# Minibinder mutations against a DUF2442 domain protein

A tryptophan set among acidic residues marks the strand side of this site, while neighbouring helices offer leucines, isoleucines and a phenylalanine. The target is a conserved protein of unknown function (DUF2442 domain, possibly part of a longer chain) from the GvMRE endosymbiont of Glomus versiforme.

Target sequence: MTRLQEVLQSFRQNERIDVLKKIEEITSGAGKISIVNLVVGEEKITAQLNDGRELSIPIDWFAKWGIENATTDKLKKYEIWEGEEIYFPDLDEVLGIEKFTDGFDAPCE

Starting 94-residue minibinder: RRARRRIRRRRYRLRGPGVYAKVAYVGDENSPEMVRAFDEAMRIAQELVEEARRTGRSEIVIRFRVGNVTVLQAARVSPNNPNRITVWIVLEPQ

Folding the sequences together gives this model.
């Protein structure tokens, strides 16, 4: 029996809702600025935010983060997740809103 | 929500395209007990992803302990993209 199977047997029942509630309480951030759209240009990508701002970052940052071959064609295929992150399936990379708001070295928040 | 708790949040890749963990550390993420809890939590999170795929469940929730650290996890399969699985993880010392 795996460790997960032990945990699953001992837990699943009547505590599930309380655990989910606590996860949501702890993982929710302050103020909810969110990404509503992404515009992919030749040299920059631009996040359009729900407060009306448009913030751009250079595509060159992808290479500096070690993400090779982040071409505009690949970046035009994207999914915005909960307004907080952008997933690029052709790269299998996730870019958080903090890179637009706080810059190149911003940690996930 | 309680004010002034130190909570740091990190995102980590798990195995497979579109599979990530989002970890919230309550307190000191660098303490030896938190480092051990994080290592075990990441191993369990990977097992949880595999369990969600094996069973077809769109959400699996667990709680366990590593030493004095409580670990909460919720694995959720995106309704709009079934390859996308996120594991939300909370590490909270007693």
């Amino acid at each position: 029996m795996t460790r997960l199977q032990e945990v699953l047997q001992s837990f699943r029942q009547n505590e599930r809702i309380d655990v989910l509630k606590k996860i949501e309480e702890i993982t929710s951030g302050a103020g909810k600025i969110s990404i509503v759209n992404l515009v992919v240009g030749e040299e920059k990508i631009t996040a359009q935010l729900n407060d009306g701002r448009e913030l751009s970052i250079p595509i060159d940052w992808f290479a500096k983060w070690g993400i090779e071959n982040a071409t505009t064609d690949k970046l035009k295929k994207y999914e915005i997740w909960e307004g907080e992150e952008i997933y690029f399936p052709d790269l299998d990379e996730v870019l958080g809103i903090e890179k637009f708001t706080d810059g190149f070295d911003a940690p996930c928040e | 929500r309680r004010a002034r708790r130190r909570i740091r949040r990190r995102r980590y890749r798990l195995r497979g395209p579109g599979v990530y963990a989002k970890v919230a550390y309550v307190g000191d993420e660098n303490s030896p007990e938190m480092v051990r809890a994080f290592d075990e939590a990441m191993r369990i999170a990977q097992e949880l992803v595999e369990e969600a795929r094996r069973t077809g469940r769109s959400e699996i929730v667990i709680r366990f302990r590593v030493g004095n650290v409580t670990v909460l996890q919720a694995a959720r399969v995106s309704p709009n993209n079934p390859n996308r699985i996120t594991v939300w993880i909370v590490l909270e010392p007693q």

All structures and effects here are computed, and none has been confirmed by experiment. Each mutant is compared with the parent sequence, the best design up to that point. Mutated residues belong to the binder, and the partners they touch belong to the target.

## Arg13 to His, Glu47 to Trp, Arg57 to Gln

Arg13 forms salt bridges with Asp92 and Glu93, Glu47 contacts Leu4, and Arg57 sits near the like-charged Arg16. The mutations leave predicted affinity about as it is, and the parent stays. His13 still hydrogen-bonds to Asp92, Trp47 rests on Arg3 and Leu4, and Gln57 has no steady partner. Relief of repulsion may offset the lost salt bridges.

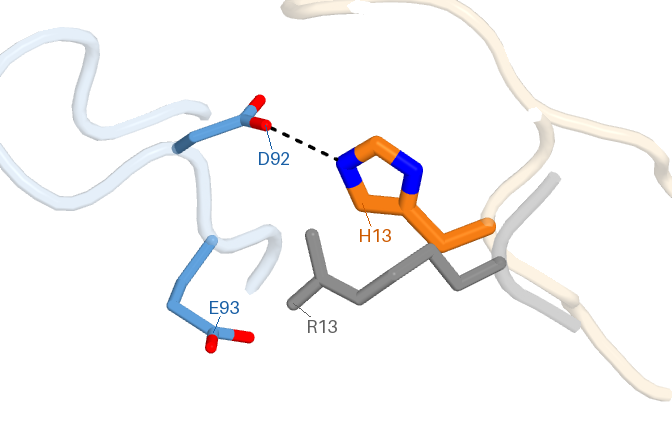
Arg13 to His beside Asp92 and Glu93, with the old side chain gray, the new one orange and target residues blue. Throughout, dashed lines are the polar contacts of just the one model drawn; only those that persist from model to model count as bonds in the text.

## Arg1 to Lys, Pro17 to Ala, Glu51 to Asp

Arg1 has no steady partner, Pro17 grazes Tyr87 and Asp92, and Glu51 reaches Leu4, Gln5 and Leu8. The modelled result is essentially no change in binding, so none is kept. The shorter Asp51 retains only Leu4, suggesting that the other contacts contribute little.

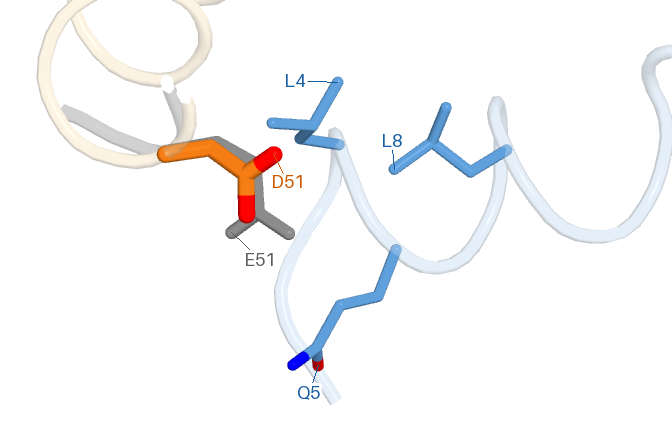
Glu51 to Asp with target Leu4, Gln5 and Leu8.

## Val61 to Ala, Arg63 to Gln, Val90 to His

Val61 nestles among Phe11, Arg16, Val19 and Leu20. Arg63 lies on Phe11 and Val19 and pairs with Glu15, while Val90 covers Ile23 and Ile26. Relative to the parent sequence, this mutant greatly weakens the predicted association and is dropped. No reliable bound arrangement emerges. Thinning the hydrophobic contact and adding polar groups is a plausible cause, though the mutations cannot be separated.

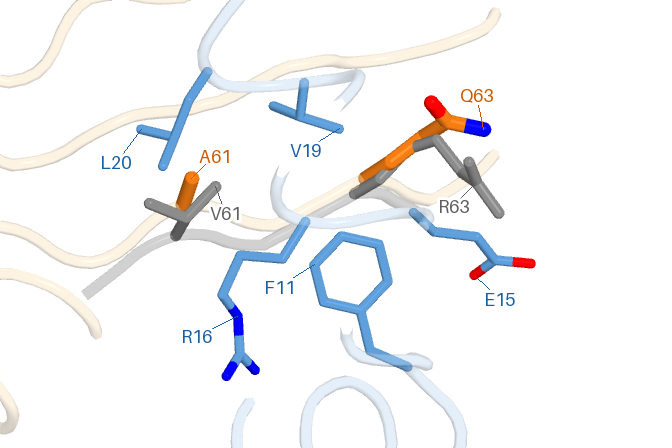
Val61 to Ala and Arg63 to Gln with target Phe11, Glu15, Arg16, Val19 and Leu20.

## Ile62 to Phe, Arg63 to His

Ile62 touches Leu4, Val7 and Leu8, next to Arg63 and its salt bridge with Glu15. Predicted affinity stays about level, and the parent is retained. Phe62 also reaches Phe11, and His63 hydrogen-bonds to Glu15, so both appear to preserve the original roles.

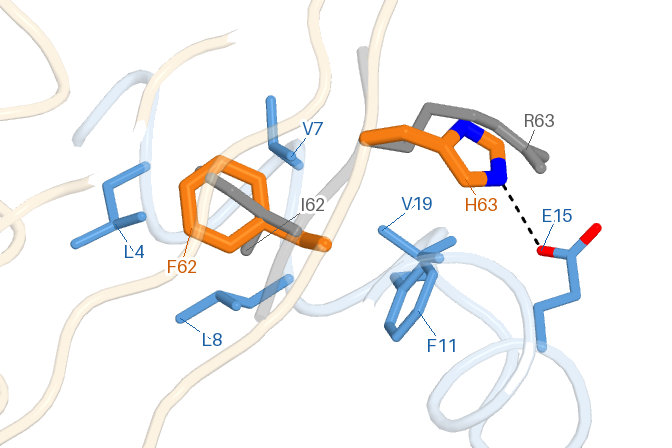
Ile62 to Phe and Arg63 to His with target Leu4, Val7, Leu8, Phe11, Glu15 and Val19.

## Arg10 to Met, Tyr20 to Trp

Arg10 only brushes Cys108, while Tyr20 lies against Trp81 and Val94 and hydrogen-bonds to the Asp92 backbone. The pair gives a better predicted binder and becomes the parent sequence. Met10 remains peripheral, whereas Trp20 spreads across Trp81, Glu93 and Val94. The broader ring is the likelier contributor, although it is not tested alone.

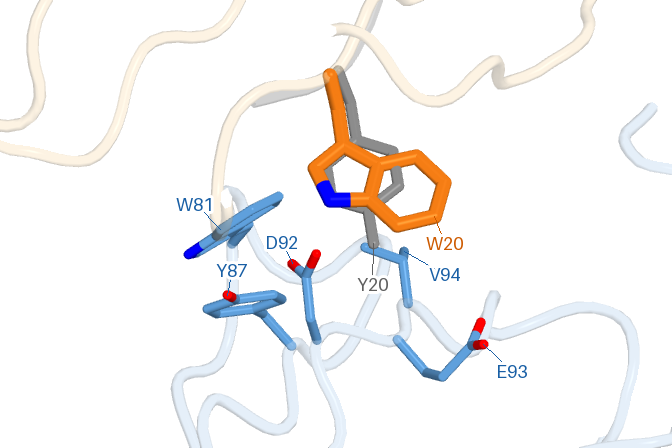
Tyr20 to Trp with target Trp81, Tyr87, Asp92, Glu93 and Val94.

## Arg13 to Glu, Glu47 to Asp

Arg13 binds the acidic Asp92 and Glu93, and Glu47 leans on Leu4. Against the parent sequence, the modelled association weakens, and the mutant is set aside. Asp47 keeps its contact, but Glu13 puts a negative charge beside Glu93, probably turning attraction into repulsion.

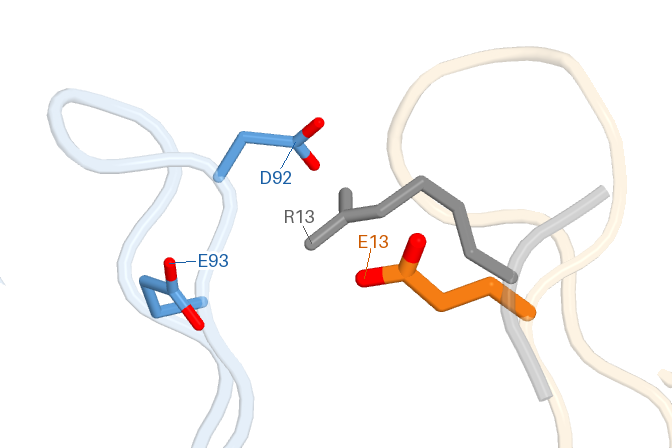
Arg13 to Glu with target Asp92 and Glu93.

## Ile44 to Lys, Glu47 to Gln, Glu92 to Thr

Ile44 touches Arg3, Glu47 touches Leu4, and the binder's Glu92 pairs with the target's Lys22. These mutations lower predicted affinity and are not kept. None of the new side chains finds a steady partner, so lost packing and the lost salt bridge may both matter.

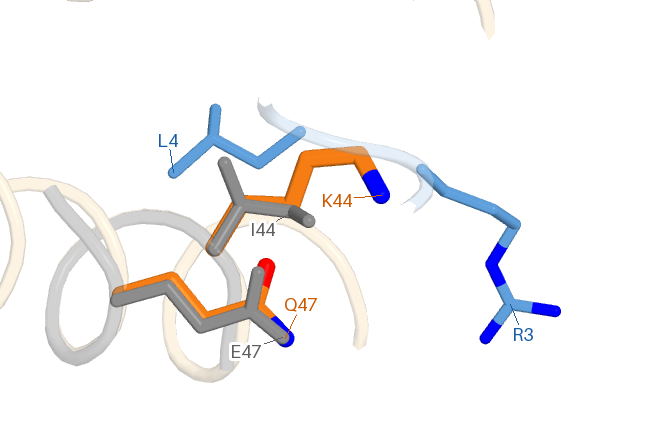
Ile44 to Lys and Glu47 to Gln with target Arg3 and Leu4.

## Arg9 to Leu, Arg63 to Met

Arg9 hydrogen-bonds to the backbone of Ile26 and Thr27 and touches Glu109. Arg63 contacts Phe11 and Glu15. The result is a worse predicted binder, so the parent stands. Leu9 keeps only Glu109, and Met63 lies on Phe11 and Val19. Unlike histidine, methionine offers Glu15 no polar partner, which may explain the decline.

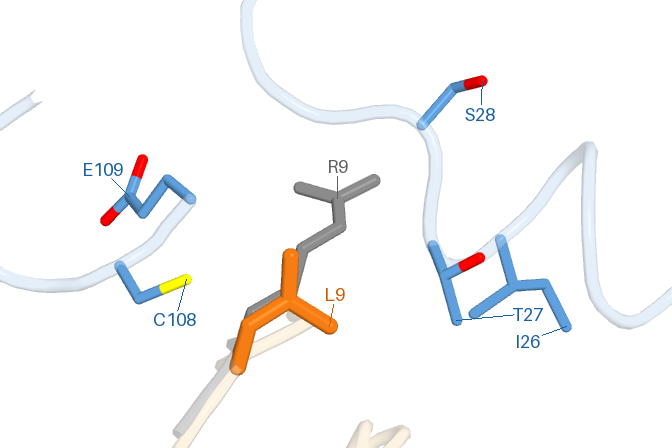
Arg9 to Leu with target Ile26, Thr27, Ser28, Cys108 and Glu109.

## Val61 to Leu, Phe64 to His

Val61 sits among Phe11, Arg16, Val19 and Leu20, and Phe64 touches Val7. The computed association is much the same as that of the parent, which stays. Both replacements keep those partners, suggesting room for a slightly larger aliphatic group at 61.

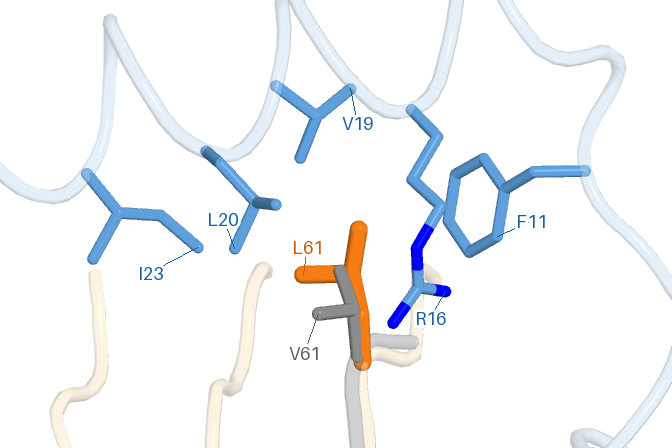
Val61 to Leu with target Phe11, Arg16, Val19, Leu20 and Ile23.

## Gly18 to Asn, Glu51 to Met

The Gly18 backbone hydrogen-bonds to Tyr87 and Asp92, while Glu51 lies on Leu4 and Leu8. Predicted affinity falls, and the mutant is discarded. Met51 keeps both leucines, but Asn18 rests against Tyr87 without the backbone bonds. The loop may need glycine's small size or flexibility.

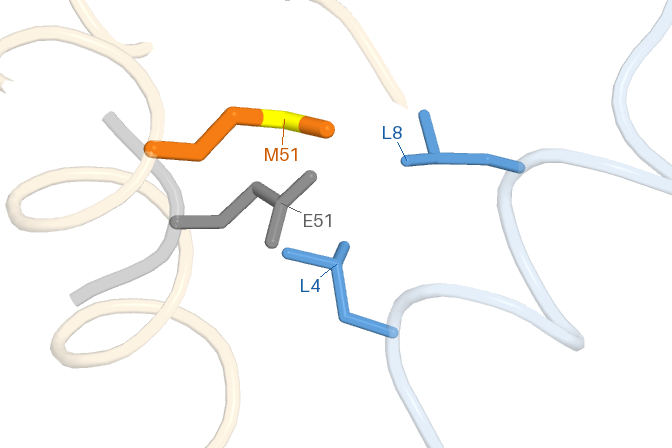
Glu51 to Met with target Leu4 and Leu8.

## Trp20 to Pro, Trp88 to Ala

Trp20 covers Trp81, Glu93 and Val94, and Trp88 covers Ile23 and Thr27. This mutant is a poorer binder in the prediction and goes no further. Pro20 touches Trp81 and Glu85 but loses Glu93 and Val94, and Ala88 hardly reaches its partners. Besides removing surface, proline may disturb the binder's strand.

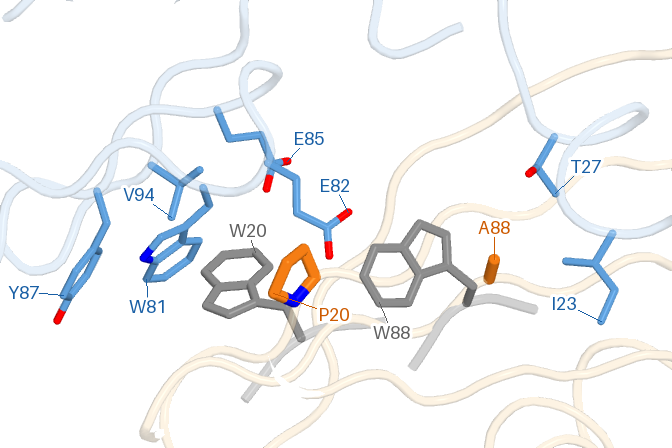
Trp20 to Pro and Trp88 to Ala with target Ile23, Thr27, Trp81, Glu82, Glu85, Tyr87 and Val94.

## Leu72 to Tyr, Thr86 to Leu, Trp88 to Asn

Leu72 contacts Val19, Lys22 and Ile23, Thr86 skims Trp81, and Trp88 lies on Ile23 and Thr27. Together the mutations greatly strengthen the predicted association, giving a new parent sequence. Tyr72 keeps the same partners, Leu86 settles against Trp81 and Glu82, and Asn88 touches Ile23 and hydrogen-bonds to Glu82. The binder's Lys22 also gains Thr27. A closer fit around the target's tryptophan is plausible, but no mutation is isolated.

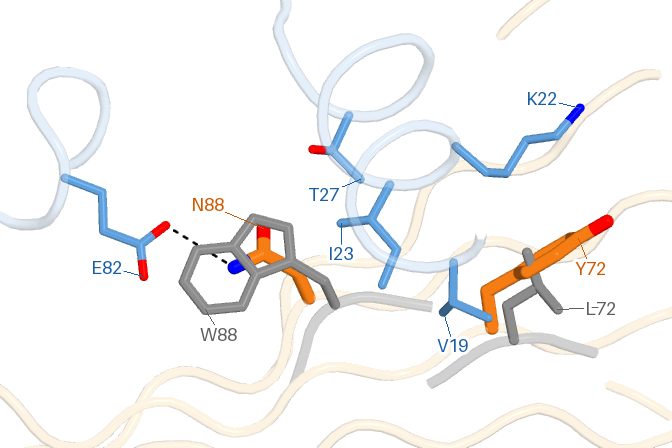
Leu72 to Tyr and Trp88 to Asn with target Val19, Lys22, Ile23, Thr27 and Glu82.

## Arg9 to Leu, Tyr72 to Leu

Arg9 now hydrogen-bonds to the backbone from Ile26 to Ser28, and Tyr72 contacts Val19, Lys22 and Ile23. Predicted affinity improves, and both mutations are carried forward. Leu9 rests on Thr27 and Cys108, Leu72 keeps its partners, and the binder's Arg76 gains a salt bridge with Glu24. Tyr72 thus seems unnecessary for the preceding gain. Leu9 fared worse alongside Met63, so its value may depend on context.

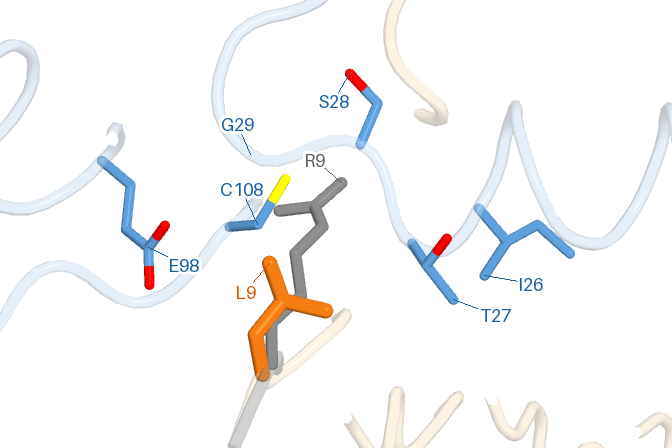
Arg9 to Leu with target Ile26, Thr27, Ser28, Gly29, Glu98 and Cys108.

## Arg13 to Tyr, Glu47 to Met, Arg76 to Glu

Arg13 pairs with Asp92 and Glu93, Glu47 touches Leu4, and Arg76 bridges Glu24 and Glu82. The mutant is a far worse predicted binder and is rejected. Met47 keeps Leu4, but Tyr13 only grazes Asp92 and Glu109, and Glu76 faces the like-charged Glu82. Removing both arginines from an acidic surface probably accounts for much of the loss.

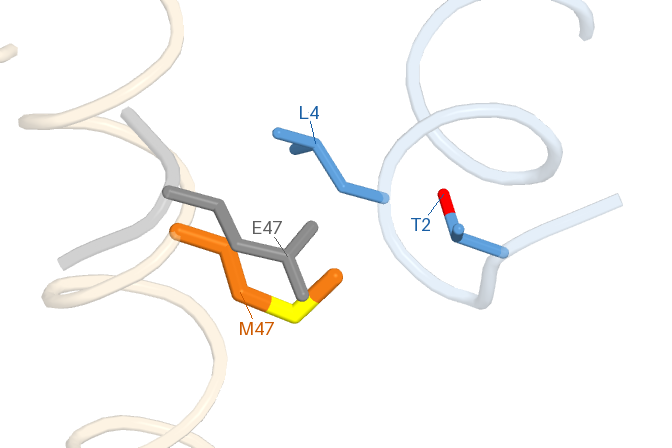
Glu47 to Met with target Thr2 and Leu4.

## Arg1 to Tyr, Arg13 to Ala, Leu86 to Arg

Arg1 has no steady partner, Arg13 holds Asp92 and Glu93, and Leu86 lies on Trp81. The modelled association is weaker than that of the parent, which remains. Tyr1 and Ala13 make no lasting contact. Arg86 keeps Trp81 and pairs with Glu82, Glu84 and Glu85, apparently without making up for the loss at 13.

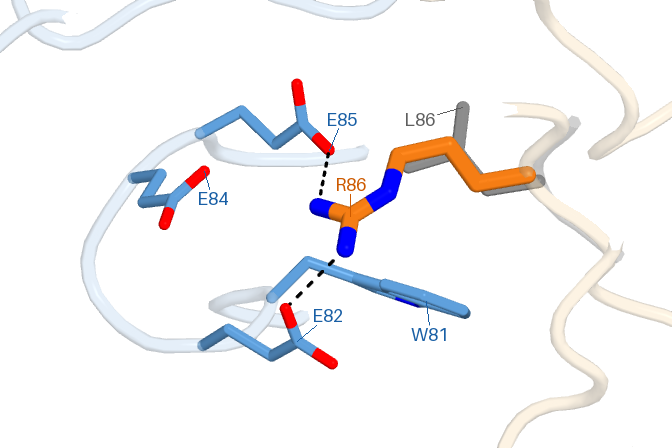
Leu86 to Arg with target Trp81, Glu82, Glu84 and Glu85.

## Trp20 to His, Lys22 to His

Trp20 covers Trp81, Glu93 and Val94 and hydrogen-bonds to Asp92. The binder's Lys22 contacts Thr27 and pairs with Glu84 and Glu85. Predicted affinity drops sharply, and neither mutation is kept. The binder shifts on the target, leaving His20 barely near Glu98 and Pro107, and His22 bonded to Glu84. The large ring and positive charge probably help fix its position.

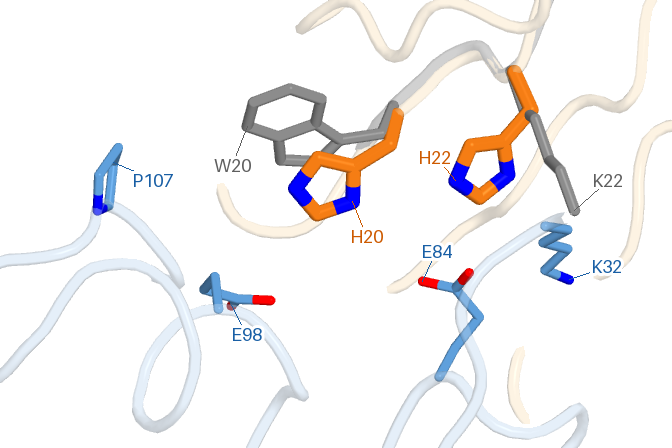
Trp20 to His and Lys22 to His, with the old binder laid onto the new pose, near target Lys32, Glu84, Glu98 and Pro107.

## Arg76 to Lys, Leu86 to Pro

Arg76 spans Glu24 and Glu82, and Leu86 touches Trp81. The pair makes a much worse predicted binder and is not adopted. Lys76 holds only Glu24, and Pro86 leaves Trp81. Proline lacks a backbone hydrogen-bond donor, so the strand itself may also suffer.

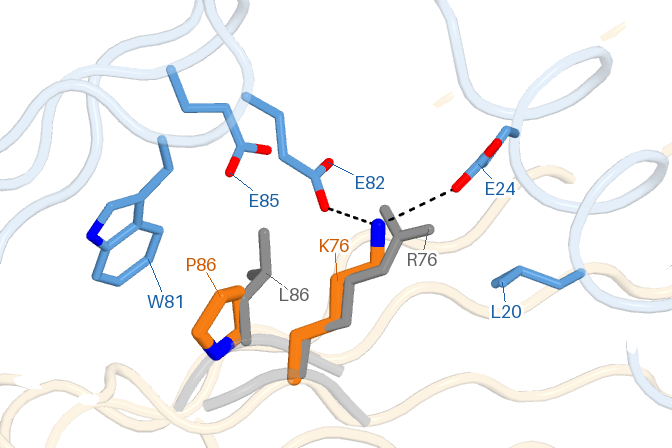
Arg76 to Lys and Leu86 to Pro with target Leu20, Glu24, Trp81, Glu82 and Glu85.

## Gly18 to Met, Trp20 to Asn

Gly18 bonds to Tyr87 and Asp92 through its backbone, close to where Trp20 covers Trp81, Glu93 and Val94. Relative to the parent sequence, the computed association weakens greatly, so the parent stays. Met18 touches Tyr87 but keeps only the bond to Asp92. Asn20 trades the aromatic packing for a hydrogen bond to Glu85, apparently a poor exchange.

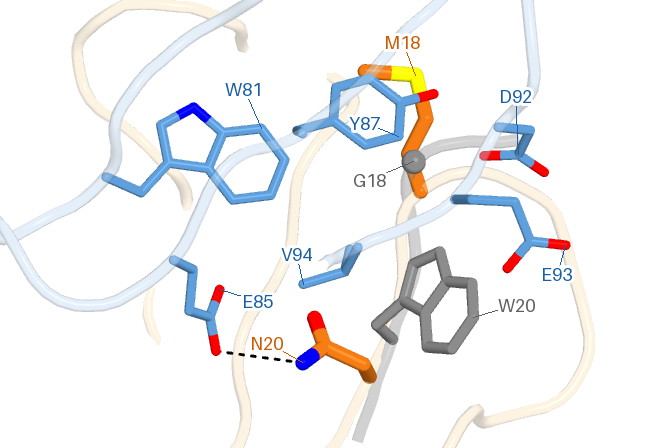
Gly18 to Met and Trp20 to Asn with target Trp81, Glu85, Tyr87, Asp92, Glu93 and Val94.

## The best design and what the target wants

The best design carries Arg9 to Leu, Arg10 to Met, Tyr20 to Trp, Thr86 to Leu and Trp88 to Asn. It is predicted to bind far better than the start, with a confidently modelled interface, although Asn88 no longer makes a steady target contact.

Final sequence: RRARRRIRLMRYRLRGPGVWAKVAYVGDENSPEMVRAFDEAMRIAQELVEEARRTGRSEIVIRFRVGNVTVLQAARVSPNNPNRILVNIVLEPQ

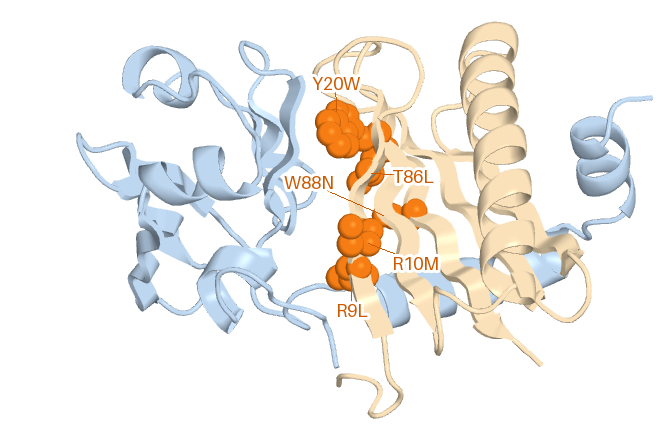
The final complex, with the target pale blue, the binder pale orange and side chains that differ from the start as orange spheres.

Around the target's Trp81, the predictions favor a large aromatic at binder position 20, leucine at 86 and glycine at 18. For the surrounding acids, they favor arginine at 13 and 76 and lysine at 22, with histidine tolerated at 13. Along the target's helices, they favor hydrophobic side chains at binder positions 44, 61, 62, 72 and 90, a polar partner for Glu15 at 63, and the binder's Glu92 opposite the target's Lys22.

Because the mutations come in groups, these preferences are inferences. The predictions argue against acidic residues at 13 or 76, smaller side chains at 20, proline in the contacting strands, and thinning the hydrophobic contact with the target's helices.